Q: How does a small helical binder grip a surface where aromatic rings lie among acidic and basic side chains? That is the problem posed by this bacterial CdiI immunity protein domain-containing protein.

The target is MKYQPKLSIIRSLLFTYSFENYDDVERELFITSKNINNNKELSELFDGLTKPDFISYEPARRKWYIDTLNHFLSTDEDFESVFHLFDTYFDDEIIDKRQFMHILLECLERYEAEIGEK

The starting minibinder is SKFEELRKNRTVKQSLKVMIAIIEPIKVPVDYARGSSTEPDYEAIYHLLDILERVIEELIESL

Here is the predicted structure of the unmutated complex.
């Protein structure tokens, strides 16, 4: 793999959810309307605000994100460092950060598969 | 909003953590561009630098 797995690129991918990043009331309302501890609602959130950015990236960059998630999920990584450095629009604390990352990975793999069908 | 209140009531340590959290995503388009021998995404970098500048200005005003 040309690009080494790094937790920091996961943080980069999730920066769209930082309340530092955007002052759009509709976006804020969309994010806060979702229960990020409900897998279906979390997946809907990623479809709305992560998918557009992800599919715009070049193939090697998309693979870098997917490989990074696969790598750290194969270890005992708790992902605390991904979240402790920035504040997000999420109203609730993420109860299970590993599950959050499993849902993120599942979504990114779906987006990648959809790109491959074109 | 409560997010503006949180932003205004940060400690110096919390503000420094937020600054690091902004700096790291700036490095991603640079690292990718170097690995692919392409131009970095200057718009993404500039956007993040704008946010970083605002966070620094807010910290200075809170001191």

A: It has to cover the rings while suiting the charges around them. None of these binders has been made or assayed, so all structures and outcomes are predictions.

Q: The first round pairs V28L with D31A in binder helix 2. Val28 touches target Ile9 and Ser12, and Asp31 forms a salt bridge with target Lys6. What happens?

A: The pair is predicted to be deleterious and is dropped. The variant cannot be placed reliably on the target. Losing the salt bridge may hurt, but neither change is isolated.

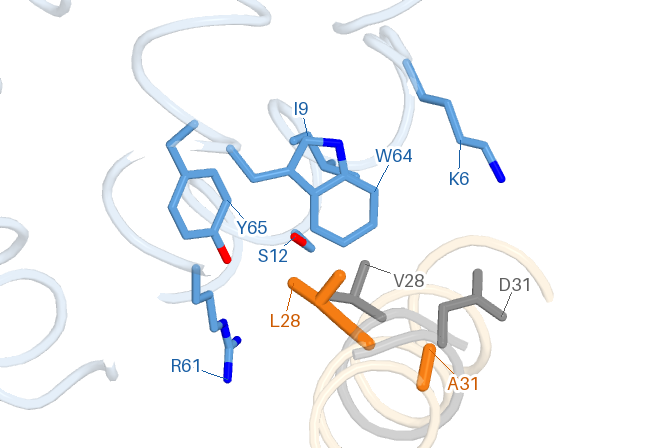
V28L and D31A near target Lys6, Ile9 and Ser12, with old side chains gray, new ones orange and target residues blue. Only one of the repeated predictions is pictured each time, with dashes for its possible hydrogen bonds; only those that persist from model to model count as bonds in the text.

Q: What about F3H with K17M? Phe3, in helix 1, lies against target Phe19, Glu28, Thr32 and Tyr89, while Lys17, in helix 2, touches target Leu85.

A: The prediction is neutral, so the starting sequence remains the working design. The modelled binding arrangement is too uncertain to explain why.

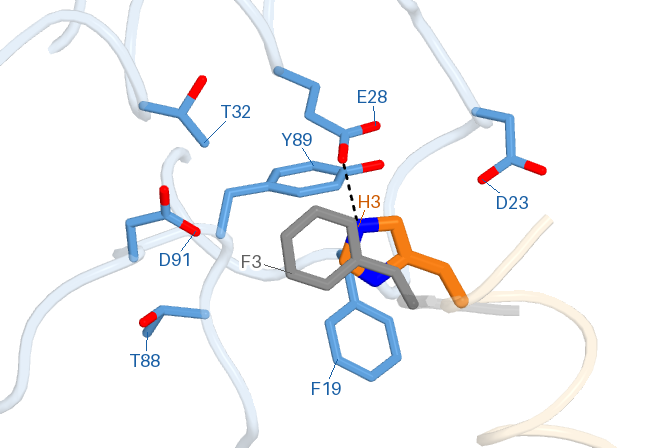
F3H beside target Phe19, Glu28 and Tyr89.

Q: And F3W alone, at that same patch?

A: It is predicted to be neutral and is not kept. Trp3 still meets target Phe19 and Tyr89 and adds a hydrogen bond to Glu28, but loses Thr32, perhaps an even trade.

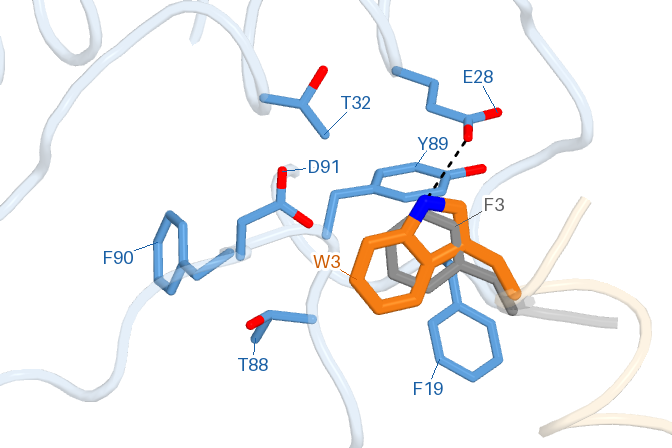
F3W among target Phe19, Glu28, Thr32 and Tyr89.

Q: D31E lengthens the acid that pairs with target Lys6. Does that matter?

A: The change is predicted to be beneficial and enters the working design. Glu31 retains the salt bridge and also touches target Trp64, probably thanks to its extra methylene.

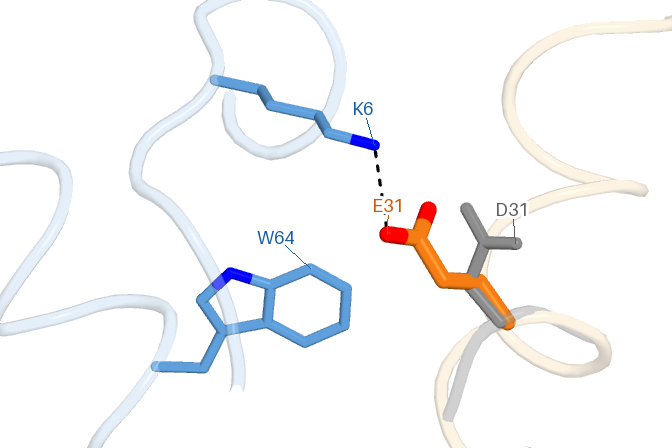
D31E with target Lys6 and Trp64.

Q: With Glu31 in place, how does F3W fare at the target's Phe19 and Tyr89 patch?

A: Again the prediction is neutral, and Phe3 stays. The hydrogen bond to target Glu28 returns, binder Lys17 gains one to target His84, and binder Glu4 no longer sits near the like charge of target Asp23, all without evident net gain.

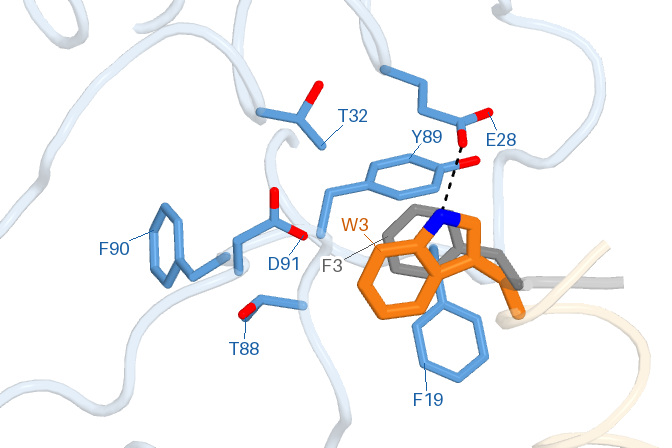
F3W near target Phe19, Glu28 and Tyr89.

Q: Next come S36E and A44E. Ser36, in helix 2, makes a backbone hydrogen bond to target Tyr3, while Ala44, in helix 3, has no lasting partner. What follows?

A: Together they are predicted to be beneficial, and both are kept. Glu36 adds contacts with target Tyr3 and a salt bridge to target Lys2, while Glu44 pairs with target Arg61. The acids appear to complement these basic residues.

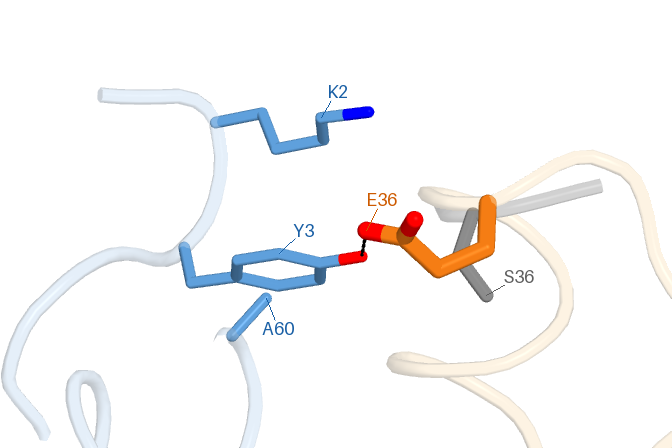
S36E beside target Lys2, Tyr3 and Ala60.

Q: Arg10, in a binder loop, forms salt bridges with target Glu20 and Asp87. What does R10V do?

A: It is predicted to be strongly deleterious and is discarded. No dependable bound structure emerges, but valine cannot pair with either acid, which suggests that the arginine is an anchor.

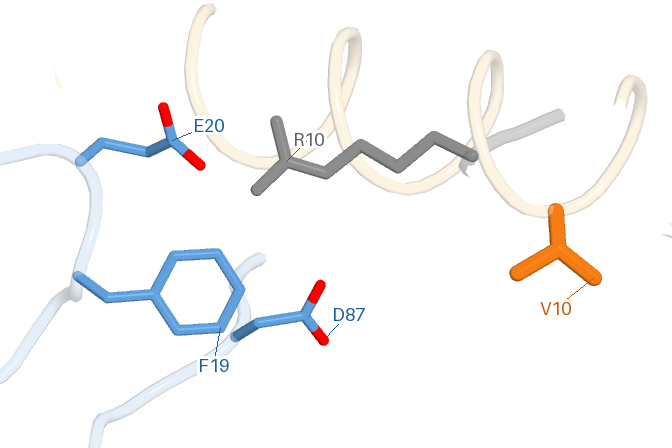
R10V, with the variant laid onto the earlier design's pose, near target Phe19, Glu20 and Asp87.

Q: How about Y32D in helix 2? Tyr32 touches target Tyr3, Glu58, Ala60 and Arg61, with hydrogen bonds to the first two.

A: The predicted effect is strongly deleterious, so Tyr32 stays. Asp32 holds only target Tyr3 and Arg61, and binder Ala21 and Glu36 lose contacts too. The likely cost is trading nonpolar surface for a negative charge near target Glu58.

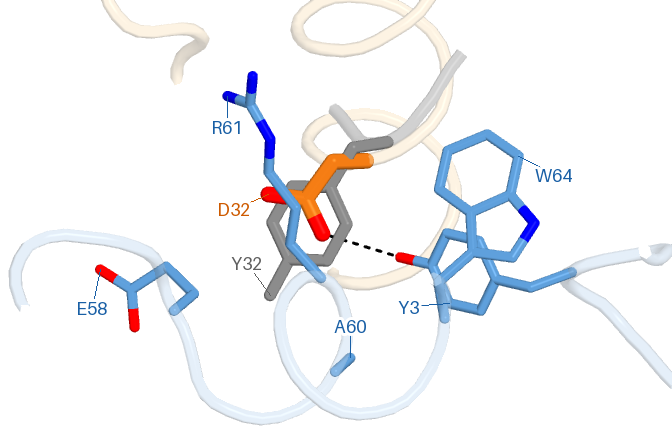
Y32D among target Tyr3, Glu58, Ala60 and Arg61.

Q: Suppose F3I, V28L, Y32F and E44K come together. Phe3 and Tyr32 have the partners already described, Val28 touches target Ser12, and Glu44 pairs with target Arg61.

A: That set is predicted to be strongly deleterious, and none of it is kept. Ile3 retains target Phe19 and Tyr89, Leu28 and Phe32 both reach target Trp64, and Lys44 pairs with target Asp53 instead. Binder Glu31 loses target Lys6 and Trp64, and binder Lys2 loses target Asp91. Disrupted charge pairing may contribute, though no single change can be blamed.

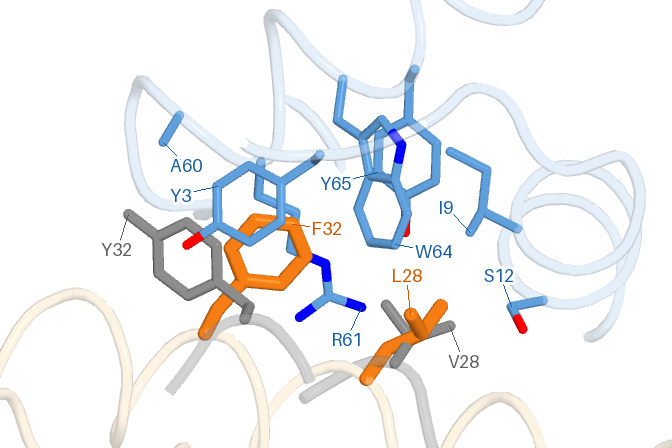
Y32F and V28L near target Tyr3, Ile9, Arg61 and Trp64.

Q: Pro25 sits within helix 2, against target Ser12 and Phe15. What comes of P25A?

A: It is predicted to be beneficial and joins the working design. Ala25 touches only target Ser12 and a few contacts elsewhere disappear, but binder Val18 gains a backbone-to-backbone hydrogen bond with target Leu85. Removing proline may let the helix settle more favorably.

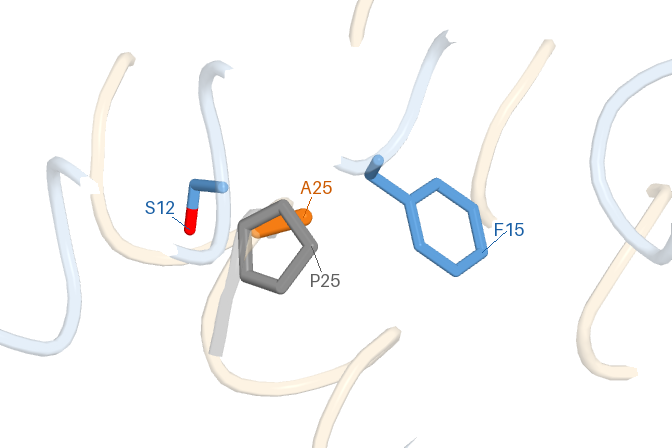
P25A beside target Ser12 and Phe15.

Q: And R7K in helix 1? Arg7 touches target Phe19 and Glu20, hydrogen-bonds to that phenylalanine's backbone and pairs with target Asp23.

A: This round is predicted to be neutral, and Arg7 remains. Lys7 only rests against target Phe19, so the lost interactions may add little, provided the positive charge is there.

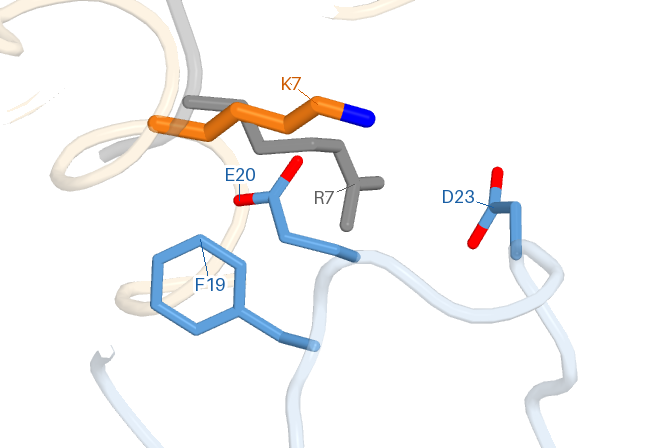
R7K with target Phe19, Glu20 and Asp23.

Q: E44A returns the binder's partner for target Arg61 to alanine. How does that go?

A: The reversal is predicted to be deleterious, so Glu44 stays. Ala44 makes no persistent contact. This isolates the glutamate's contribution, probably through its salt bridge.

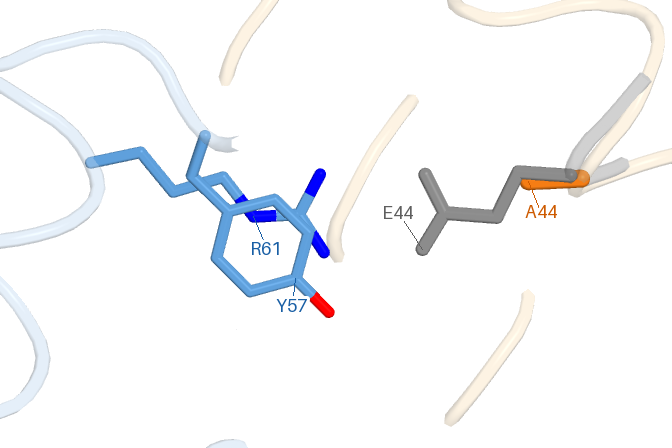
E44A near target Tyr57 and Arg61.

Q: What of F3W, L6K, V18L and Y32V together? Phe3 and Leu6, in helix 1, both touch target Phe19. In helix 2, Val18 meets target Glu20, Leu85 and Phe86, and Tyr32 still spans target Tyr3, Glu58, Ala60 and Arg61.

A: The combination is predicted to be beneficial and becomes the working design. Trp3 hydrogen-bonds to target Glu28, and binder Lys6 still touches target Phe19. Leu18 exchanges target Phe86 for Phe15, while Val32 lies against target Arg61 and Trp64. Binder Arg7 also gains a salt bridge with target Glu20. A closer nonpolar fit may help, but the credit cannot be divided. Position 32 evidently can do without a ring here.

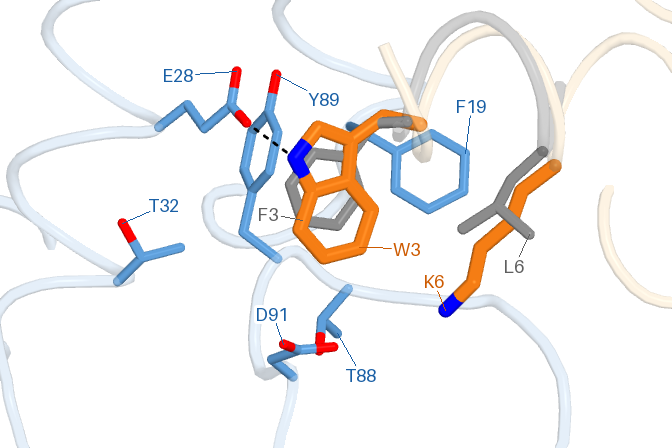
F3W and L6K near target Phe19, Glu28 and Tyr89.

Q: Binder Ala25 now makes a backbone hydrogen bond to target Ser12. What happens with A25Y?

A: It is predicted to be neutral and is left out. Tyr25 touches target Ser12 and Phe15, as proline did. That fits the idea that the earlier gain comes from removing proline, whatever the replacement's size.

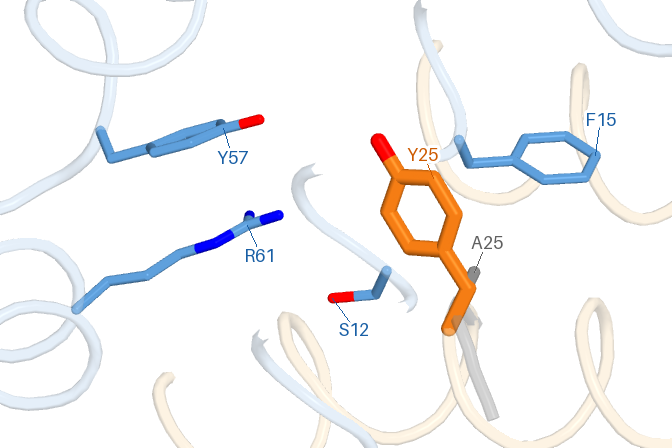
A25Y beside target Ser12 and Phe15.

Q: And L18W? Leu18 touches target Phe15 and Glu20, and its backbone bonds to that of target Leu85.

A: The prediction is deleterious, so Leu18 stays. Trp18 adds target Ser18 and Phe86, but the backbone bond disappears and binder Ala21 loses target Phe86. The bulky ring may disturb this close fit.

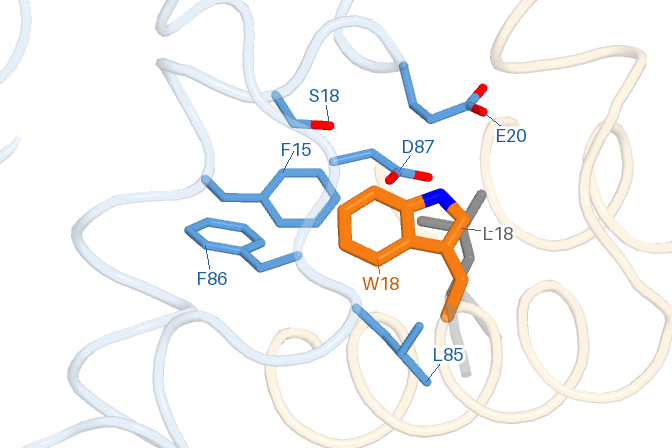
L18W among target Phe15, Ser18, Glu20, Leu85 and Phe86.

Q: Glu24, in helix 2, touches target Ser8 and pairs with target Arg11. What does E24L do?

A: Its predicted effect is neutral, and it is not adopted. Leu24 only grazes target Ser8, Arg11 and Ser12, so this salt bridge seems dispensable.

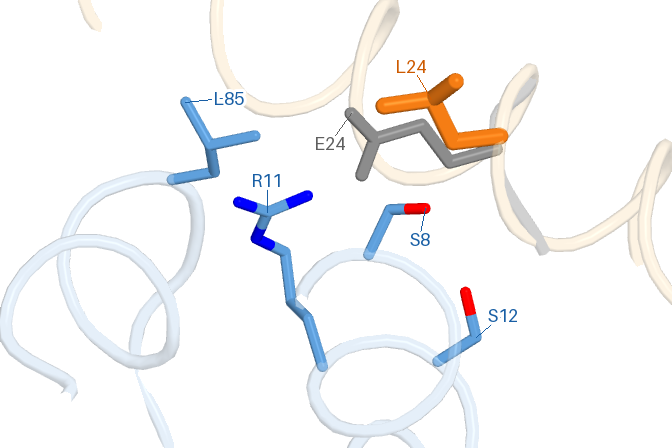
E24L near target Ser8, Arg11 and Ser12.

Q: Which design comes out best overall?

A: The one carrying F3W, L6K, V18L, P25A, D31E, Y32V, S36E and A44E. It is predicted to be far better than the start, and its interface is modelled with confidence.

Its sequence is SKWEEKRKNRTVKQSLKLMIAIIEAIKVPVEVARGESTEPDYEEIYHLLDILERVIEELIESL

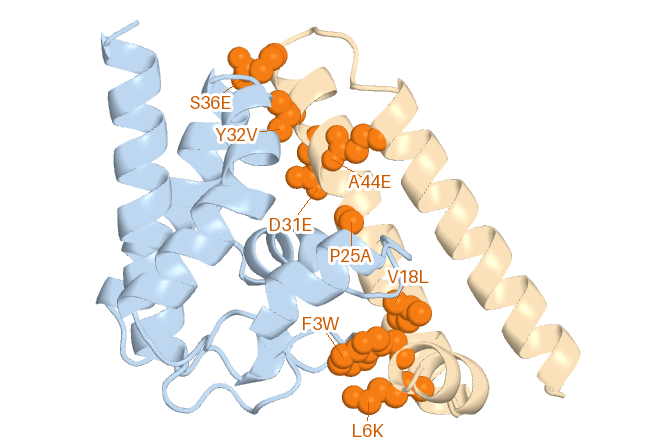
The whole final complex, with the target pale blue, the binder pale orange and side chains that differ from the start as orange spheres.

Q: So what does this target want from a binder?

A: The predictions favor nonpolar contact bordered by matched charges. On the binder, that means phenylalanine or tryptophan at 3 against target Phe19 and Tyr89, and a medium aliphatic residue at 18 near target Phe15. Valines at 28 and 32 suit the region around target Ile9, Arg61 and Trp64, though neither is assessed alone. Among the charges, the predictions favor arginine at 10 facing target Glu20, and glutamates at 31 and 44 facing target Lys6 and Arg61, with less direct support for glutamate at 36. They disfavor proline at 25, tryptophan at 18, aspartate at 32, and removing the charge at 10 or 44.